Student: The site on this DUF1033 domain-containing protein is largely helical, with oily and aromatic side chains interspersed among charged and polar ones. How does a nanobody cover the first kind while accommodating the second?

The target sequence is: MFQVIELQGEYEPWWFFDDWKEQISQIKTFEIFDEALIDYQKKFELLYNEFPSYQTKKQYLAAFWDDEQNEYCPECEDDIQLFHSVMLLKEYNVIE

The starting nanobody is: EVQLVESGGGLVQAGGSLRLSCVASGITLSNIRMAWYRQPPGNERDWVATILTGFPFYADSVKGRFTVSRDNAKNTLYLQMNSLEPEDTATYYCWDLDNQIWGQGTLVTVSS

The two are predicted to dock like this:
Amino acid sequence: MFQVIELQGEYEPWWFFDDWKEQISQIKTFEIFDEALIDYQKKFELLYNEFPSYQTKKQYLAAFWDDEQNEYCPECEDDIQLFHSVMLLKEYNVIE
Amino acid sequence: EVQLVESGGGLVQAGGSLRLSCVASGITLSNIRMAWYRQPPGNERDWVATILTGFPFYADSVKGRFTVSRDNAKNTLYLQMNSLEPEDTATYYCWDLDNQIWGQGTLVTVSS
Repeated sequence: MFQVIELQGEYEPWWFFDDWKEQISQIKTFEIFDEALIDYQKKFELLYNEFPSYQTKKQYLAAFWDDEQNEYCPECEDDIQLFHSVMLLKEYNVIE
Repeated sequence: EVQLVESGGGLVQAGGSLRLSCVASGITLSNIRMAWYRQPPGNERDWVATILTGFPFYADSVKGRFTVSRDNAKNTLYLQMNSLEPEDTATYYCWDLDNQIWGQGTLVTVSS
């Protein structure tokens, strides 16, 4: 099973901190890799056209952001960067 | 009516180059999502490259060696293949993702 996962939060998706699932906004599950790949690529292009900055890791992990779209964090007493991310996983594992 | 016809395959020595073409008829390729796939002998089809409206994607095995491009005036999708390796031996297919139409394939054989 393959998962295409959309996330929004204060971390890029590839860190997988203990609370990473709290950033998930959508999961779509596919039996066929090529269908998952197409869905990932569509979501990637939407974010690519919306945000000026991005970074990728491995084959199928991507984070997008706008330096001017920060959120104030009262506990931090500072602004934090919001990331908009998409991943393609296999059995919830990174595809090497 | 709608057809995709691949061409440009052949026998090439390792380290060589080929350019594959996929000519569309009955449909205009501009702004249509297109992909290249390959099927090695005795194996399943593997994804090679995708070109969407503005961003190309490549499988890791071909990054830096293959380039996908499109010529709208000729209604043609290209795959430029450089630094070919024997593992690139396969039948190459173009695919229209939106209409789910496959071409007939063109054979690429890379000898060592």

Tutor: That depends on both shape and charge. All structures and binding changes here are computational predictions, not measurements. Numbering runs sequentially along each chain, without an antibody scheme, and every substitution is in the binder.

Student: Binder F57 in CDR2 rests against target Q41 and F44, and W95 in CDR3 against target I38. Assume F57V and W95I are introduced. Is binding predicted to drop?

Tutor: Yes, sharply, and no reliable pose emerges. The smaller side chains may leave gaps where the rings sat.

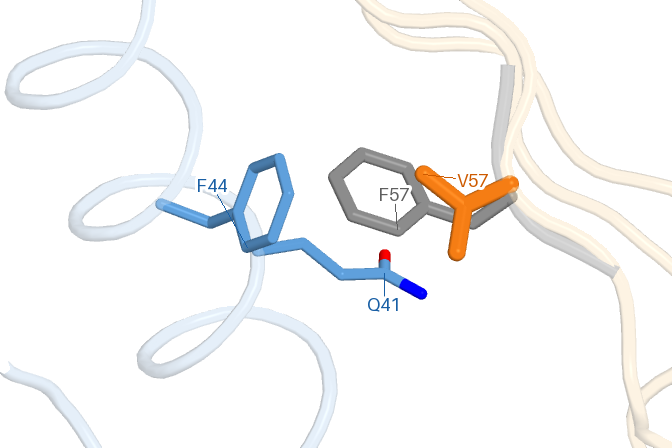
F57V is overlaid on the earlier pose beside target Q41 and F44, with the old side chain gray, the new orange and target residues blue. The close-ups each come from a single predicted structure, whose polar contacts are dashed; the text counts only contacts that most of the models share.

Student: R33 in CDR1 lies against the like-charged target K42, and L52 meets target Q41 and E45. Is R33F with L52F better, worse or a tie?

Tutor: Far worse, by prediction, with no dependable placement. Two rigid rings may crowd this polar stretch.

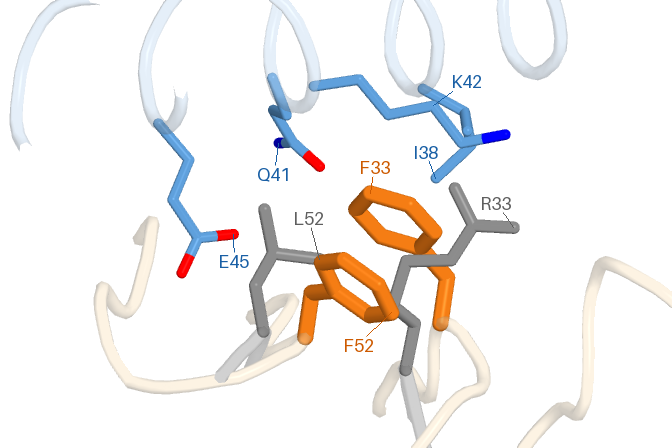
R33F and L52F are shown with target I38, Q41, K42 and E45.

Student: Where does R33D with F57D stand against the start, changing the residues beside target K42 and F44?

Tutor: It is predicted far behind, without a settled pose. Aspartate might suit target K42, but at 57 it probably puts a charge against a hydrophobic surface.

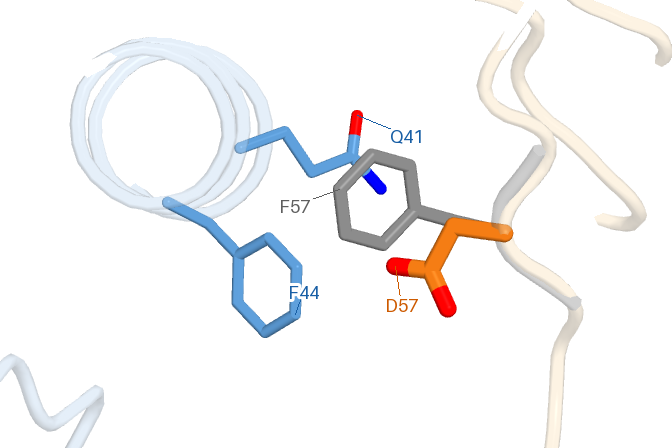
F57D is overlaid on the earlier pose near target Q41 and F44.

Student: L52 touches target Q41 and E45, and L97 touches target I38. With L52V and L97I, does predicted binding fall?

Tutor: No, it rises, making this the best design so far. V52 keeps both neighbors, while I97 only grazes target I38. Binder R33 escapes the repulsion, forming a salt bridge to target E45 and a hydrogen bond to the target I38 backbone. That may outweigh losing binder Y37's contact with target D34 and binder T53's backbone bond to target E45.

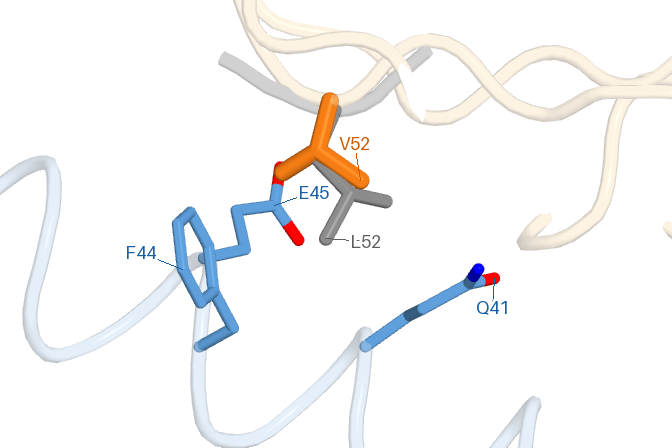
L52V is shown near target Q41, F44 and E45, with the old binder overlaid on the new pose.

Student: In CDR2, F55 now meets target F44, Y54 and T56, and the Y58 backbone hydrogen-bonds to target Q59. How would you tag F55W with Y58L?

Tutor: Much worse in predicted binding, with no trustworthy pose. Tryptophan may be too bulky for that aromatic patch.

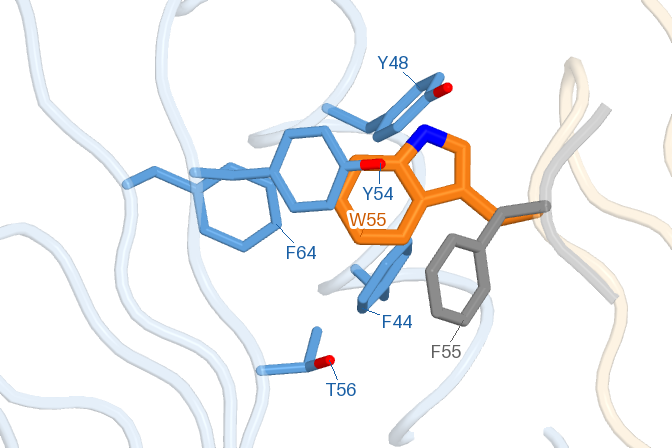
F55W is overlaid on the earlier pose among target F44, Y48, Y54 and T56.

Student: R33 bridges to target E45, and T53 leans on target Y48. Where does R33I with T53R stand relative to the best design so far?

Tutor: Ahead, by prediction, so both carry forward. I33 lies against target K42 and E45, while R53 takes over the salt bridge and touches target Y48 and N49. The pair plausibly keeps the acid partnered while moving positive charge away from the lysine.

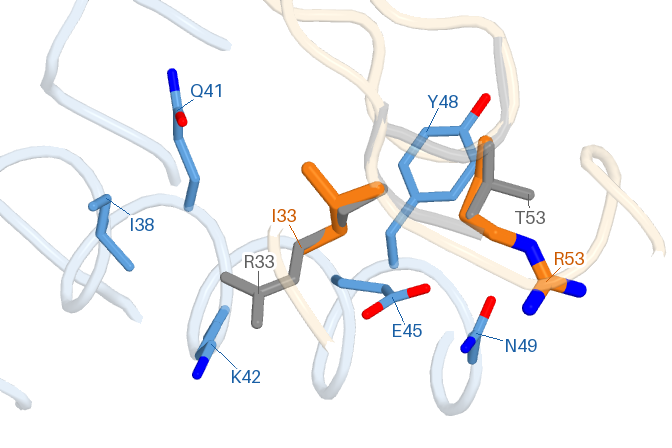
R33I and T53R are shown with target K42, E45, Y48 and N49.

Student: G54 has no steady contact, and F55 touches target F44, Y48, Y54 and T56. Suppose G54E and F55V go in. Is binding expected to weaken?

Tutor: No, it is expected to strengthen, and both are kept. E54 only brushes target Y48, while V55 retains the three aromatic neighbors. Compact valine may fit more easily, though the contacts don't clearly explain the gain.

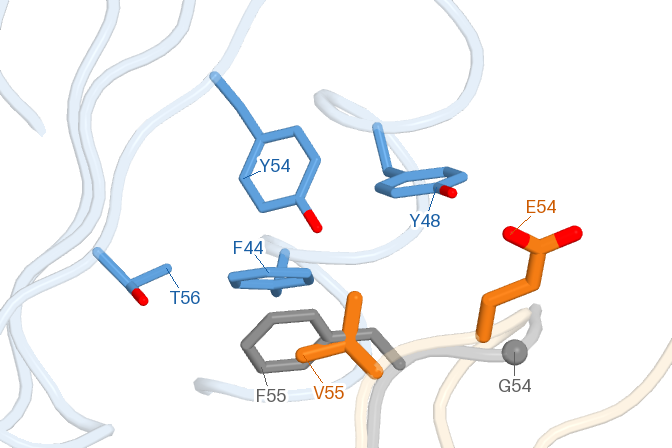
F55V and G54E are shown with target F44, Y48, Y54 and T56.

Student: P56 skims target Q59, and F57 now nestles among target Y40, Q41, F44 and Q59. Better, worse or tie for P56N with F57Y?

Tutor: Far worse, as modelled, and the pose is uncertain. The added hydroxyl may lack room, or the loop may need proline's rigidity.

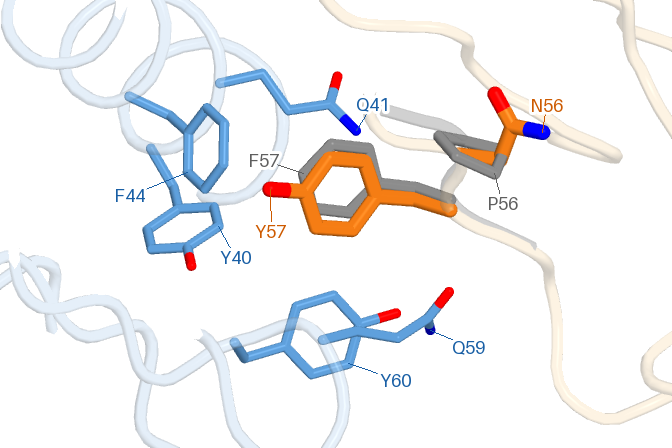
F57Y and P56N are overlaid on the earlier pose near target Y40, Q41, F44 and Q59.

Student: T50 in CDR2 hydrogen-bonds to target Q41, and I97 sits against target I38. Where does T50Y with I97P land?

Tutor: Far behind in the prediction, with no convincing placement. Tyrosine may overshoot the hydrogen bond, and proline may distort CDR3.

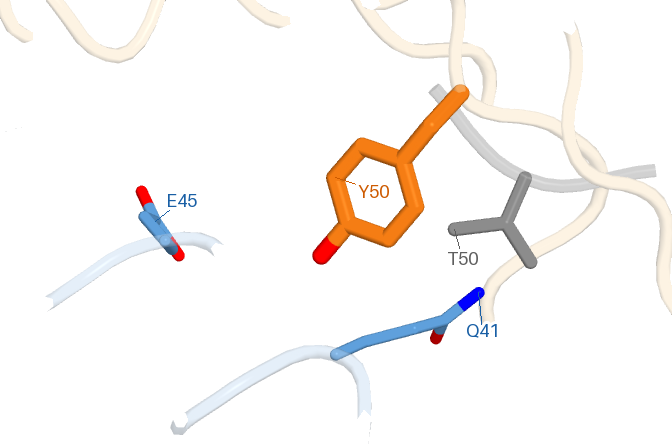
T50Y is shown with target Q41 and E45.

Student: I33 contacts target K42 and E45, and Y58 bonds to target Q59. Assume I33A and Y58L. Does predicted binding drop?

Tutor: Yes. L58 keeps the backbone bond, but A33 scarcely reaches target E45, and binder R53 loses its salt bridge. Isoleucine's bulk may help hold that charge pair in place.

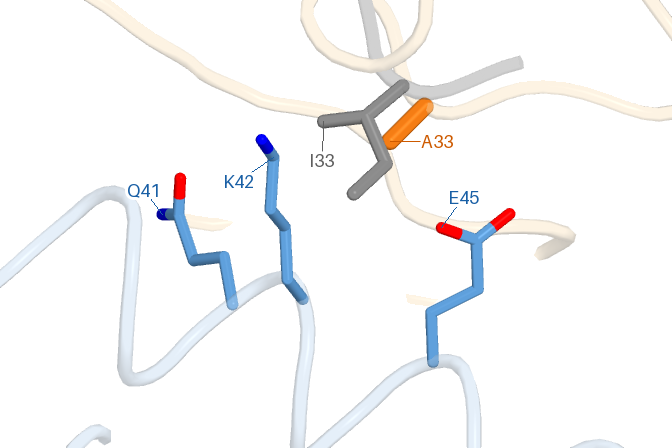
I33A is shown with target Q41, K42 and E45.

Student: T50 bonds to target Q41, and W95 covers target I38. Which tag fits T50R with W95Y?

Tutor: Worse, by a large predicted margin, without a reliable pose. Arginine may be too long for threonine's spot, and tyrosine offers less surface than tryptophan.

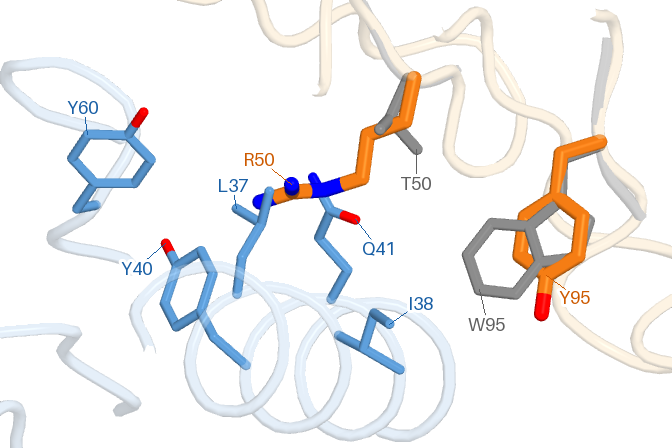
T50R and W95Y are overlaid on the earlier pose near target L37, I38 and Q41.

Student: I33 adjoins target K42 and E45, and F57 occupies the patch around target F44. How does I33A with F57L compare with the best design so far?

Tutor: It is predicted to trail badly, and its placement is unresolved. Shrinking both side chains probably removes too much packing.

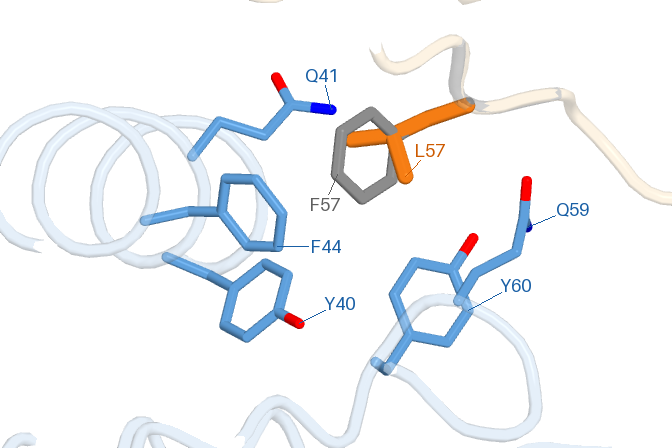
F57L is overlaid on the earlier pose near target Y40, Q41, F44 and Q59.

Student: Take F57N and Y58Q, at that same patch and the backbone bond to target Q59. Is binding expected to fall?

Tutor: Yes, steeply, with no clear pose. A small polar amide is probably a poor replacement for a ring beside target Y40 and F44.

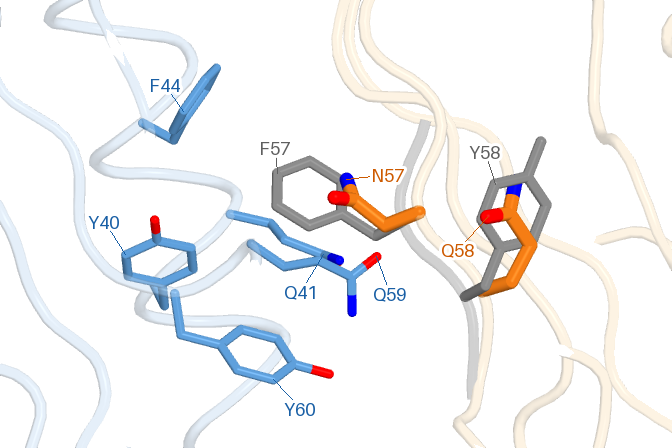
F57N and Y58Q are overlaid on the earlier pose near target Y40, F44 and Q59.

Student: I33 meets target K42 and E45, and V55 meets target F44, Y48 and Y54. Is I33F with V55P better, worse or tied?

Tutor: Much worse, as computed, and no dependable complex emerges. Proline could bend CDR2, or phenylalanine could crowd the target helix.

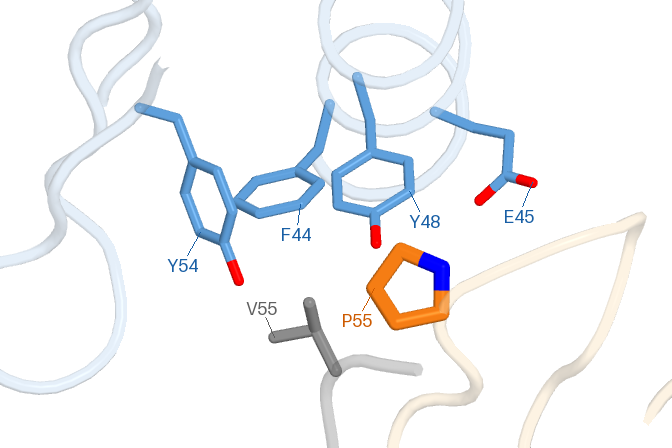
V55P is shown with target F44, E45, Y48 and Y54.

Student: V52 rests on target Q41 and E45, and Y58 bonds to target Q59. Where does V52W with Y58M stand?

Tutor: Far behind in predicted binding, with its pose in doubt. Like the step containing L52F, this suggests limited room at 52.

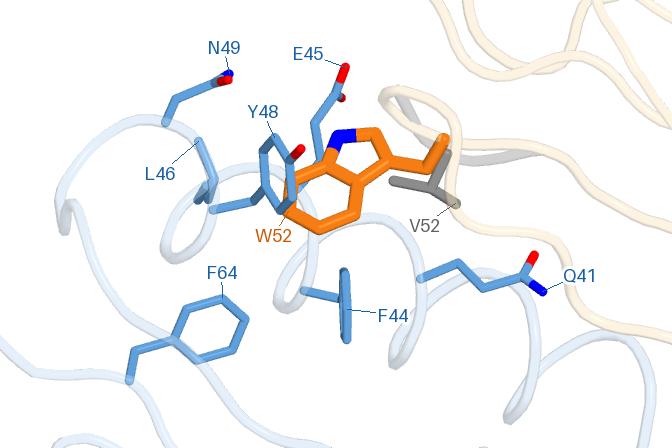
V52W is overlaid on the earlier pose near target Q41, F44 and E45.

Student: Suppose F57N and W95L replace the rings against target F44 and I38. Does modelled binding decline?

Tutor: Yes, greatly, leaving no credible placement. Two hydrophobic contacts probably weaken together, though their shares can't be separated.

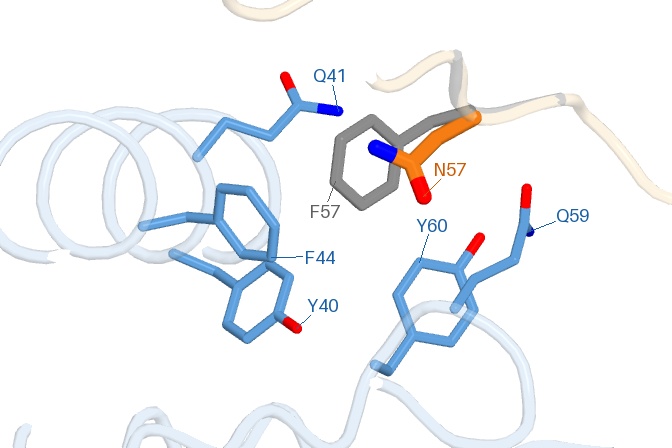
F57N is overlaid on the earlier pose near target Y40, Q41, F44 and Q59.

Student: Y58 bonds to target Q59, while D98 in CDR3 hardly reaches target K42. How would you tag Y58T with D98E?

Tutor: Roughly a predicted tie, so neither is kept. E98 makes no lasting contact, and T58 preserves the bond, presumably because it comes from the backbone.

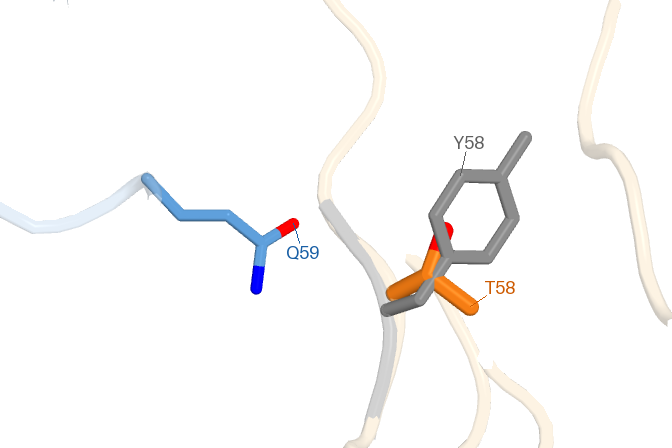
Y58T is shown with target Q59.

Student: N31 in CDR1 grazes target E45, and F57 touches target Y40, Q41, F44 and Q59. Where does N31Q with F57L place?

Tutor: Far behind, by prediction. Q31 stays peripheral, but L57 loses target Y40 and F44, and binder I97 loses target I38. This points toward the phenyl ring's importance, although no step changes 57 alone.

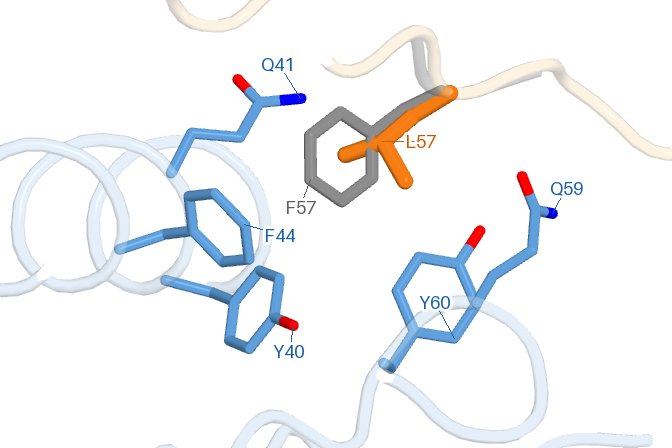
F57L is shown with target Y40, Q41, F44 and Q59.

Student: Which design is best overall?

Tutor: The one carrying R33I, L52V, T53R, G54E, F55V and L97I. It is predicted to bind far better than the start, with a confidently modelled interface.

Its sequence is: EVQLVESGGGLVQAGGSLRLSCVASGITLSNIIMAWYRQPPGNERDWVATIVREVPFYADSVKGRFTVSRDNAKNTLYLQMNSLEPEDTATYYCWDIDNQIWGQGTLVTVSS

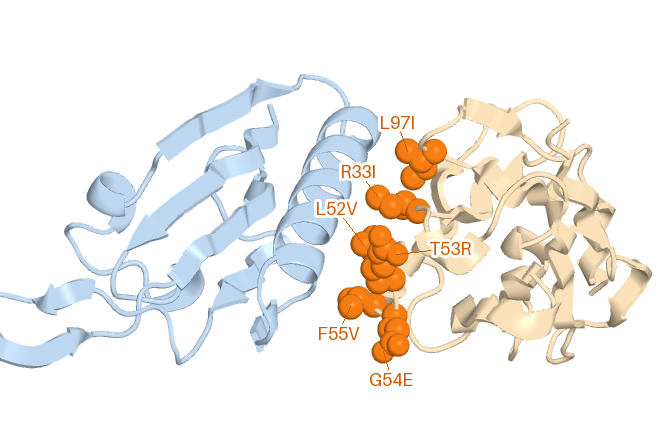
The final complex shows the target pale blue, the binder pale orange and the substituted side chains as orange spheres.

Student: What does this target want from a binder?

Tutor: The predictions favor phenylalanine at binder 57 against target Y40 and F44, binder W95 and I97 over target I38, and a small hydrogen-bonding T50 facing target Q41. They favor compact, branched side chains at binder 33, 52 and 55, with arginine at 53 pairing with target E45. Binder W47 adds framework contact with target F33 and L37, while binder 58 contributes through its backbone.

They disfavor replacing the rings at binder 57 and 95, enlarging 50 or 52, and putting phenylalanine or alanine at 33, tryptophan at 55, or proline at 55 or 97. Because the substitutions come in pairs, each single-position preference remains an inference.